# Designing a minibinder against a Spirosoma YD repeat-containing protein

The target was a YD repeat-containing protein from Spirosoma, or possibly one domain of it: MNRSLFWLALLIVAAPTCFAQRVIYSSQLISQSYQGPAIKKIRPPGRFSSTLTVKYTDGRKQVVPRDSIWGYEDARGRLYRYYKHEFYRVTAVSDLVRYVVTRSNGRGVVNTRYFSRDFDSALYWGKAKARRDSSQAH

The starting minibinder was: SAEEIRRIERAVERLGEAGERGERLPESGGAFFLARLLSRSRIRSRERRERRAQFIANVFPEEVAPFLQ

Computed backbone of the complex, before any changes:
């Protein structure tokens, strides 16, 4: 066994691909589709931007309408839903989908919880609206 | 059909278990993340559990496919 094969095996082990990031498009929620290519980076839009810029691992860049995406997965395997100009991190999946957003308010960091009935339904602060939506769904 | 939905639920459960054991390096960590959250949840509504599993299968079909039987 020569050193070239050993070195190649080390490169494979040292290059963790489990951190691939992907855009999740709204159309994917409706029907099965193949996942798009892995992305290298997604930048959240500015508050007034109607688009997002996606950079793919092959070097290609794509500008997509913000309304076409549900959200993205990050390099740590976490899911962020895009809703009304912000990314909300999915933190629990039970009878409601729970999200957290972290904001700075000038005095520190505040974590705010949001909920939705389903992955494609509106986000709400608190239980009252989500409970009504749940009752209508059943 | 109910049988197809049960197959999908089982596949998503197995995906979550594989992710917890580190048995597979996913291209998409989100699939394992959601599958693990679903497997640990206490969803009383079978319809909601099925919809959650269906979401995962729709969004991550390549990650779920190896576990479909």
């Amino acid at each position: 066994m020569n050193r070239s094969l050993f070195w190649l095996a080390l490169l494979i082990v040292a290059a963790p691909t489990c951190f691939a990031q992907r855009v999740i498009y709204s159309s994917q929620l409706i029907s099965q589709s193949y996942q798009g290519p892995a992305i290298k980076k997604i930048r959240p839009p500015g508050r007034f931007s109607s688009t997002l810029t996606v950079k793919y691992t092959d070097g290609r860049k794509q500008v997509v309408p913000r309304d076409s995406i549900w959200g993205y997965e990050d390099a740590r395997g976490r899911l962020y839903r895009y809703y009304k100009h912000e990314f909300y991190r999915v933190t629990a999946v039970s009878d409601l989908v729970r999200y957290v957003v972290t904001r700075s308010n000038g005095r520190g960091v505040v974590n705010t919880r949001y909920f939705s009935r389903d992955f494609d339904s509106a986000l709400y602060w608190g239980k009252a609206k989500a409970r009504r939506d749940s009752s209508q769904a059943h | 059909s109910a049988e197809e939905i049960r197959r999908i639920e089982r596949a998503v459960e197995r995906l979550g278990e594989a992710g917890e054991r580190g048995e597979r390096l996913p291209e998409s960590g989100g699939a394992f993340f959601l599958a693990r959250l679903l497997s640990r949840s206490r969803i009383r509504s079978r319809e909601r559990r099925e919809r959650r599993a269906q979401f995962i299968a729709n969004v991550f079909p390549e990650e779920v496919a190896p576990f479909l039987q």

Nothing here was measured experimentally; all structures and binding effects are computational predictions.

1. S41L made a poorer predicted binder than the starting design, which remained the incumbent. In a binder loop, serine had hydrogen-bonded to the backbone of target V93 and rested against target S94. Leucine's side chain cannot form that bond, and it found no lasting contact. This loss probably outweighed gains elsewhere, including a hydrogen bond from the binder's R44 backbone to target D95.

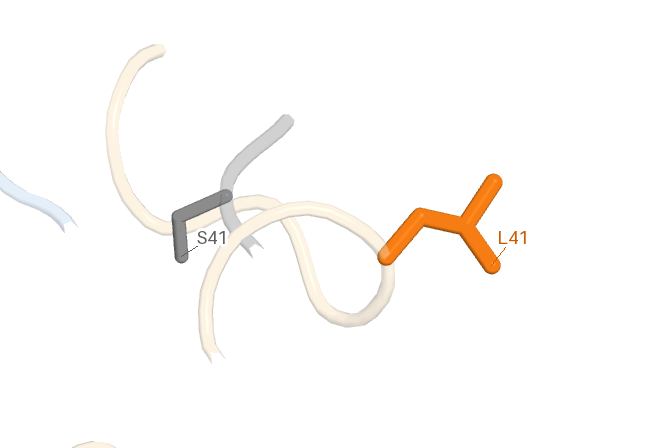
S41L, with the old binder laid onto the new pose, the old side chain gray and the new one orange; target residues, blue in close-ups, are too distant to appear here. Dashes in these pictures mark polar contacts in a single prediction; only those that persist from model to model count as bonds in the text.

2. F55I left predicted binding about the same and was not kept. The phenylalanine, on binder helix 3, had touched target L29, W70 and F119. Isoleucine reached only F119, while binder V59 picked up contacts with target Q28 and Q35. These may have compensated for the smaller side chain.

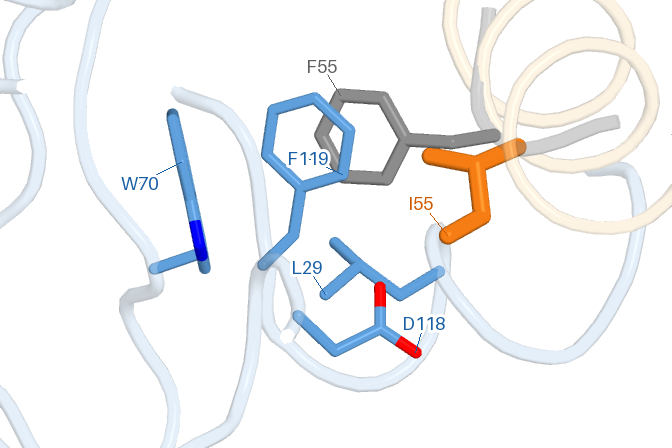
F55I beside target L29, W70, D118 and F119.

3. G30A was expected to help, and this mutant became the incumbent. The glycine in binder helix 2 had made a backbone hydrogen bond to target E73. Alanine instead nestled against the target's strand residues E73 and L79, and binder P61 gained contact with target Q35. The added methyl plausibly filled a small gap, and alanine also favors a helix more than glycine does.

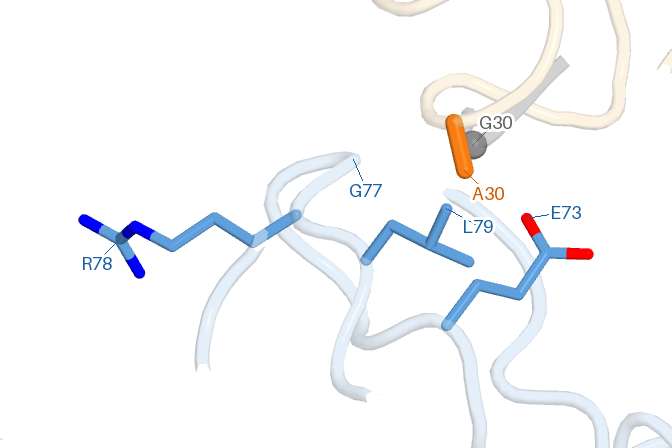
G30A with target E73, G77, R78 and L79.

4. F60T was a far poorer predicted binder than the new incumbent, in which this loop phenylalanine lay against target I24. The mutant could not be placed reliably on the target, so its contacts were unknown. Small, polar threonine may have been unable to replace the ring's hydrophobic surface.

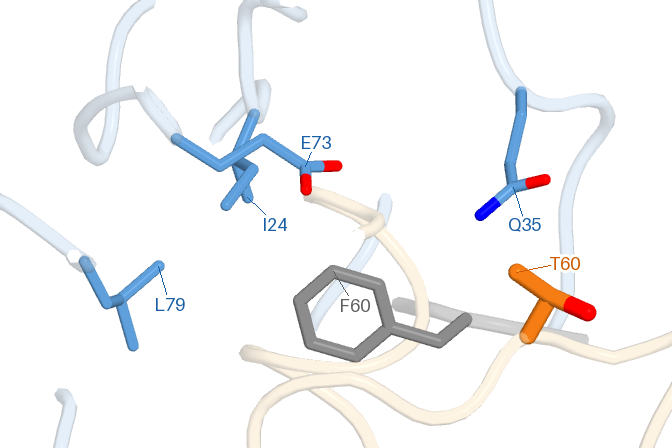
F60T laid onto the earlier design's pose, near target I24, Q35, E73 and L79.

5. P61Y was expected to hurt badly. Proline, in binder helix 4, had leaned on Q32 and Q35 in a target loop, but tyrosine yielded no trustworthy binding arrangement. Proline restricts the backbone, and that rigidity may have helped shape this end of the interface.

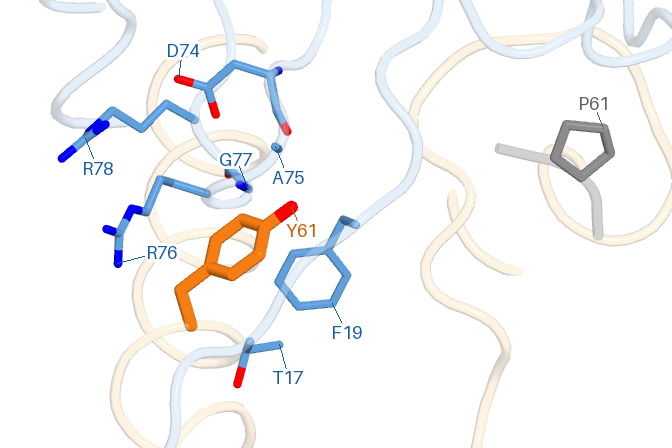
P61Y superimposed on the earlier design's pose, with target residues including F19, D74, R76 and R78.

6. With F55Y, the design was expected to be a much weaker binder. Tyrosine preserved the contacts with target L29 and F119 but lost W70, and a salt bridge gained between binder R48 and target D95 did not rescue it. The extra hydroxyl probably suited this hydrophobic patch poorly, since burying a polar group without a partner is costly.

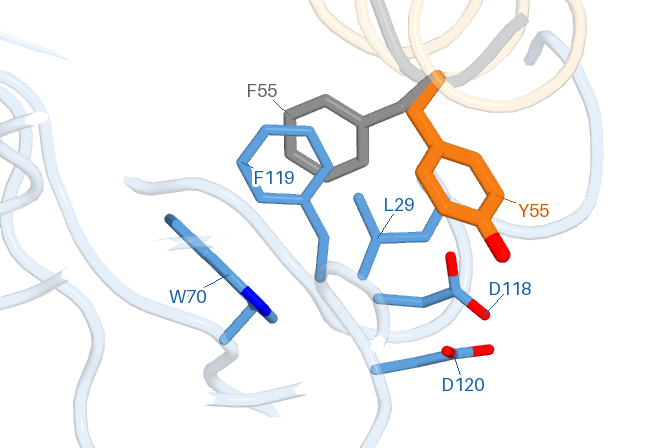
F55Y among target L29, W70, D118, F119 and D120.

7. G29L gave a poorer predicted binder. This glycine in binder helix 2 had only grazed target F19, E73 and G77. Leucine made fuller contact with F19, but neighboring binder A30 lost target L79 while gaining contacts with E73 and G77. Making room for a side chain may have nudged the helix out of its preferred seat.

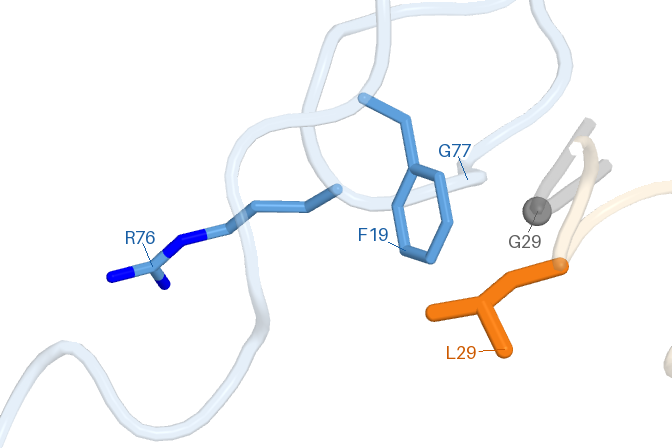
G29L next to target F19, R76 and G77.

8. G29V, at the same position, was expected to hurt a great deal. Valine pressed against target G77, and binder A30 again came away from target L79. Both replacements thus disturbed the same neighboring contact, suggesting that glycine's small size was useful. Valine branches close to the backbone, which is awkward in a helix and may have added to the cost.

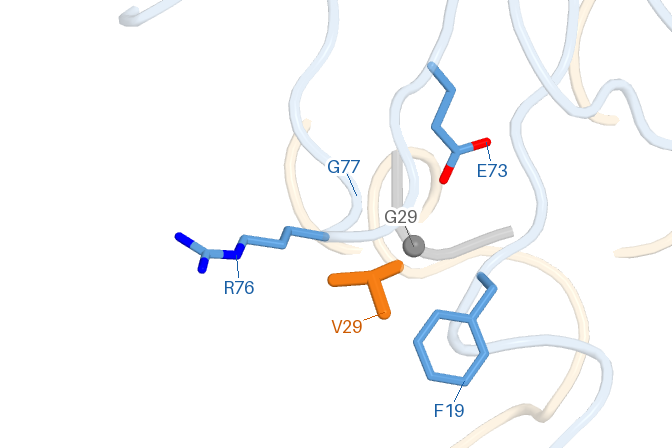
G29V with target F19, E73, R76 and G77.

9. E62D made little difference to predicted binding, so the incumbent stayed. Glutamate and the shorter aspartate both touched target Q35 from binder helix 4, and binder P61 added a contact with target S33. The length of this acidic side chain appeared unimportant.

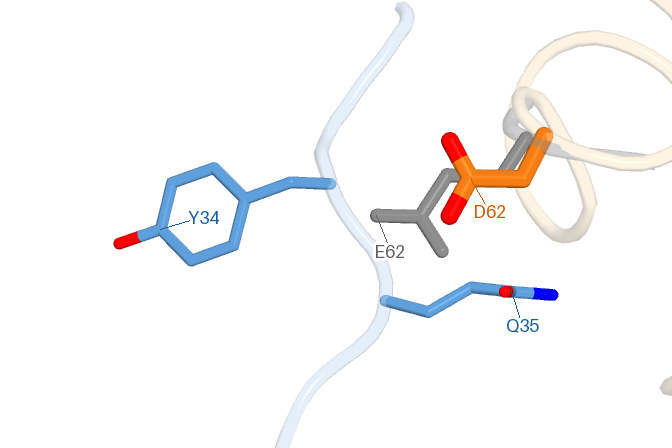
E62D alongside target Y34 and Q35.

10. The F55W mutant was expected to be a weaker binder. Tryptophan retained target L29, W70 and F119 and reached L79 too. Other contacts appeared elsewhere, although binder P61 lost target Q35. The contacts alone did not explain the result, but the larger ring may have fitted less comfortably than phenylalanine or isoleucine.

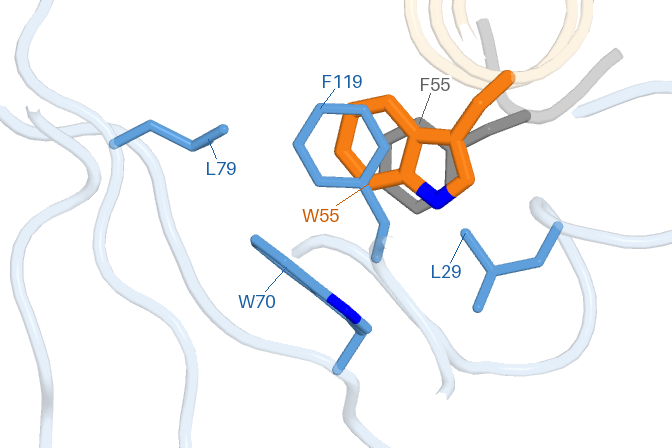
F55W amid target L29, W70, L79 and F119.

11. A30I produced a poorer predicted binder. Isoleucine touched target E73 and L79, as alanine had, but the binder shifted on the target. Binder N58 moved its hydrogen bond from the backbone of target L29 to that of Q28, and binder P61 lost target Q32 and Q35. A space that accepted a methyl apparently could not take more without displacing distant contacts.

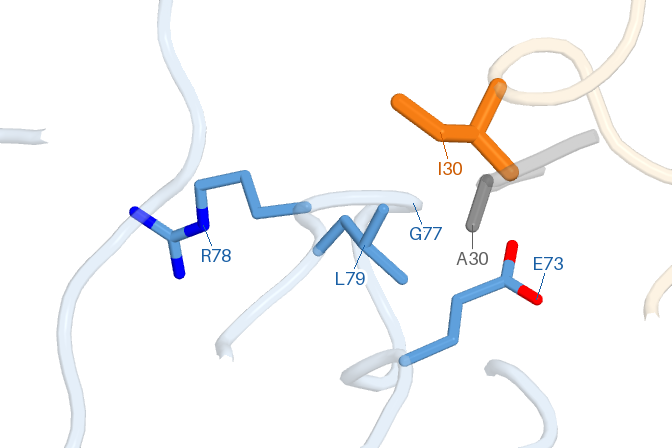
A30I beside target E73, G77, R78 and L79.

12. A30L was expected to be a far weaker binder. Where alanine had fitted against target E73 and L79, leucine left the binder without a dependable placement. There were no new contacts to interpret, but the result agreed with the idea that this position had room for only a small side chain.

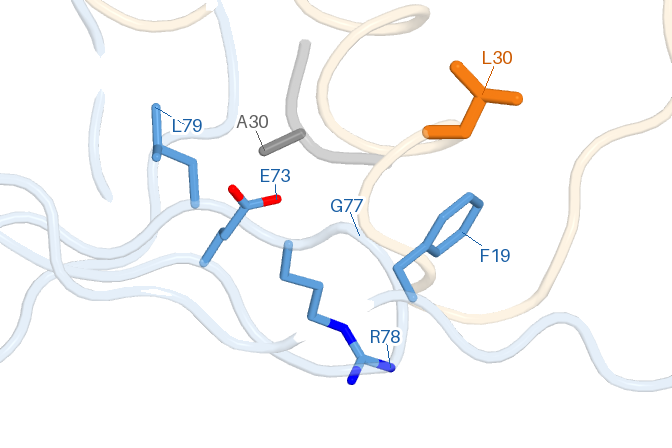
A30L laid onto the earlier design's pose, with target F19, E73, G77, R78 and L79.

13. E62V was expected neither to help nor to hurt appreciably, and it was not carried forward. Valine gave up glutamate's contact with target Q35 without finding a stable replacement, and binder P61 lost target Q32. Together with E62D, this suggested that neither the charge nor the contact at binder position 62 contributed much.

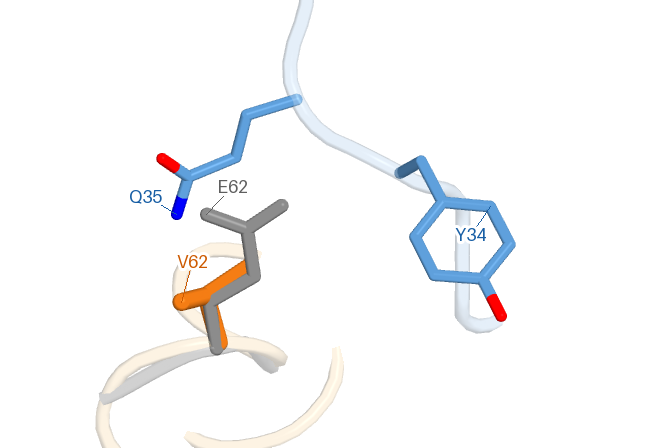
E62V near target Y34 and Q35.

14. P61V resulted in a much poorer predicted binder. Proline had sat against target Q32 and Q35, whereas the valine mutant could not be docked with any certainty. Since compact valine fared like bulky tyrosine, the loss of proline's backbone geometry seemed a likelier cause than size.

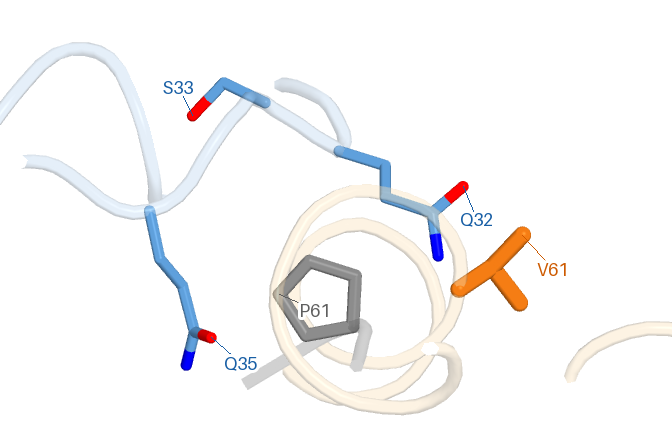
P61V overlaid on the earlier design's pose, beside target Q32, S33 and Q35.

15. V59L was expected to hurt substantially. Valine on binder helix 3 had contacted target I24, and leucine touched both I24 and Q28. The backbones of binder G29 and A30 also gained hydrogen bonds to target E73. These additions offered no clear explanation for the setback, a reminder that more contacts need not mean a better fit.

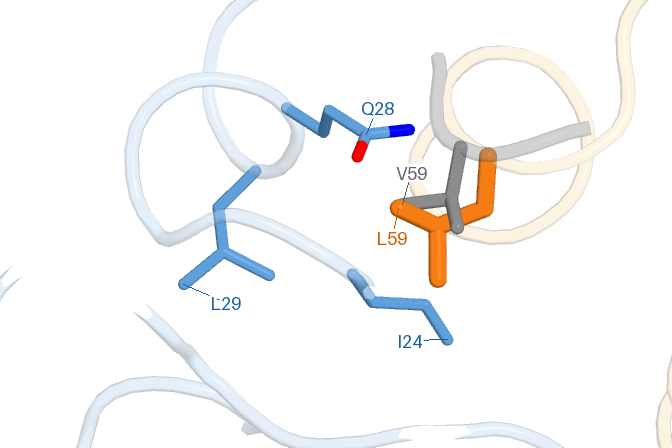
V59L with target I24, Q28 and L29.

16. L38V made a better predicted binder and joined G30A in the incumbent. Leucine on binder helix 2 had merely brushed target V93, while the shorter valine settled against target F119. Its compact shape may have fitted better around that aromatic ring, which binder L34 and F55 also contacted.

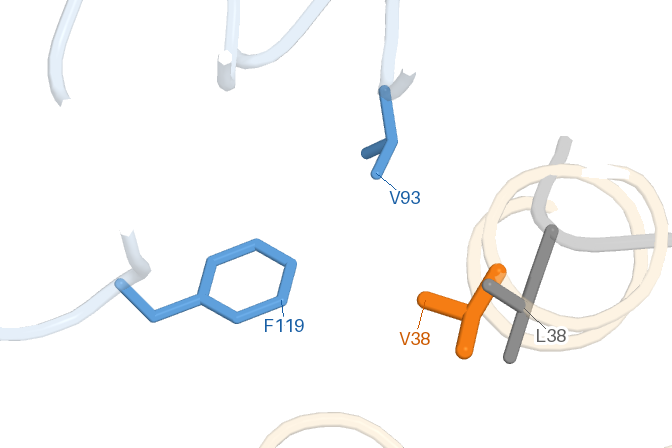
L38V shown with target V93 and F119.

17. L34F was expected to be a much weaker binder than the updated incumbent. From binder helix 2, leucine had contacted target L79 and F119. Phenylalanine kept both and extended to target V90 and V93, while binder E62 lost target Q35. The wider reach did not account for the outcome, though a rigid ring might have crowded a site already well filled by leucine.

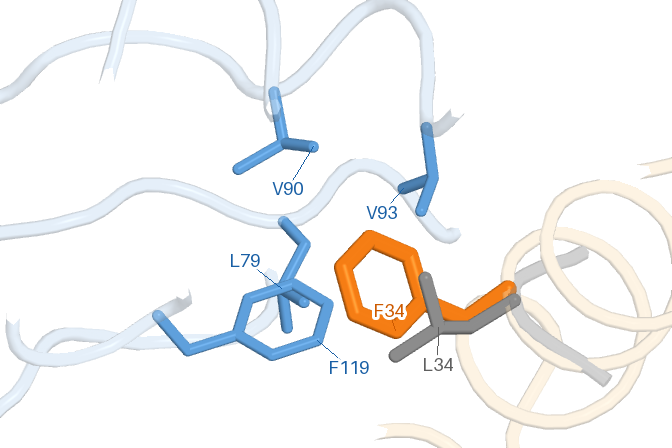
L34F among target L79, V90, V93 and F119.

18. L37Q was expected to help and was added to the incumbent. Glutamine, on binder helix 2, preserved leucine's packing against target A92 and V93 and added a hydrogen bond to the V93 backbone. Binder G29 and A30 also gained backbone hydrogen bonds to target E73. Glutamine probably suited this strand because its carbon stem could pack while its amide met an available backbone group.

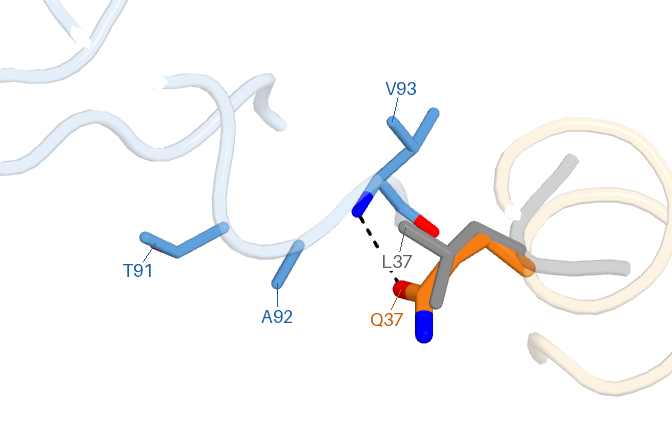
L37Q alongside target T91, A92 and V93.

19. L34N gave a far poorer predicted binder and was dropped. Asparagine lost leucine's contacts with target L79 and F119 and only skimmed G77. The binder moved, gaining backbone hydrogen bonds to target V93 and D95 but losing the bonds from its own S28, G29 and A30 to target E73. Taken with L34F, this suggested a need for both hydrophobicity and leucine's shape.

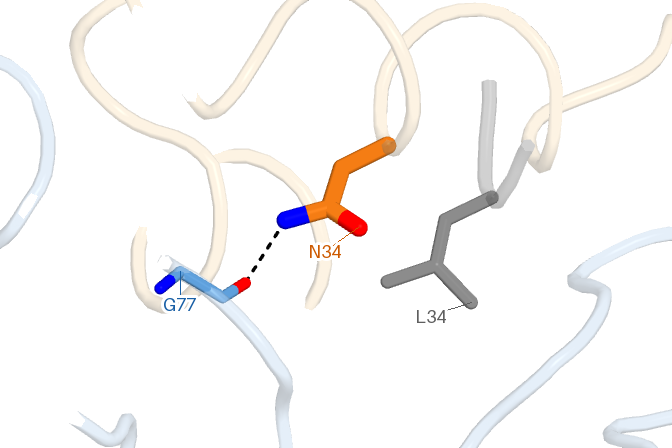
L34N, with the old binder laid onto the new pose and target G77 drawn.

The best design overall was G30A+L37Q+L38V, a far better predicted binder than the start, with a confidently modelled interface: SAEEIRRIERAVERLGEAGERGERLPESGAAFFLARQVSRSRIRSRERRERRAQFIANVFPEEVAPFLQ

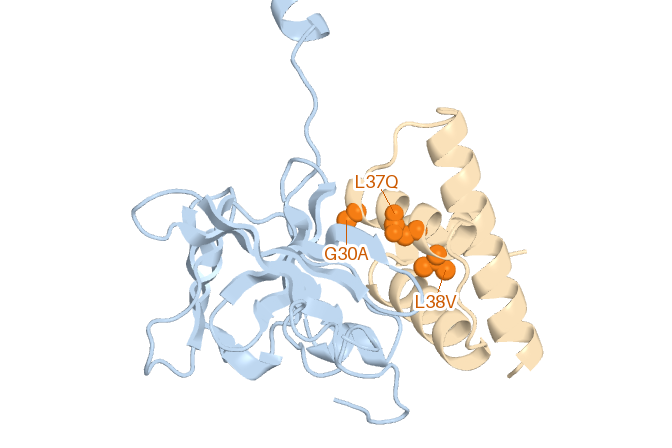
The whole final complex, with the target pale blue, the binder pale orange and the side chains changed by G30A+L37Q+L38V as orange spheres.

Against this target, the predictions favored a hydrophobic center with closely matched side chains. Binder L34 covered target L79 and F119, binder F55 met target L29, W70 and F119, and binder V59 rested on target I24. Position 55 tolerated isoleucine, and position 38 did better with valine than leucine. Near target E73, the preference was for small binder residues, glycine at 29 and alanine at 30, whose backbones joined binder S28 in hydrogen-bonding to that glutamate.

Along the target's V93 to D95 stretch, the predictions favored polar side chains able to bond to the backbone, namely glutamine at binder position 37 and serine at 41. Binder R48 and R52 also bonded to this stretch, and R51 and R52 formed salt bridges with target D118, although these arginines were never varied. At the other end of the interface, binder F60 and P61 were best left in place, while position 62 was permissive.

The changes to avoid in the binder, according to the predictions, were extra bulk at 29, 34, 55 or 59, large aliphatic side chains at 30, polar groups at 34, 55 or 60, and removal of the serine at 41 or the proline at 61.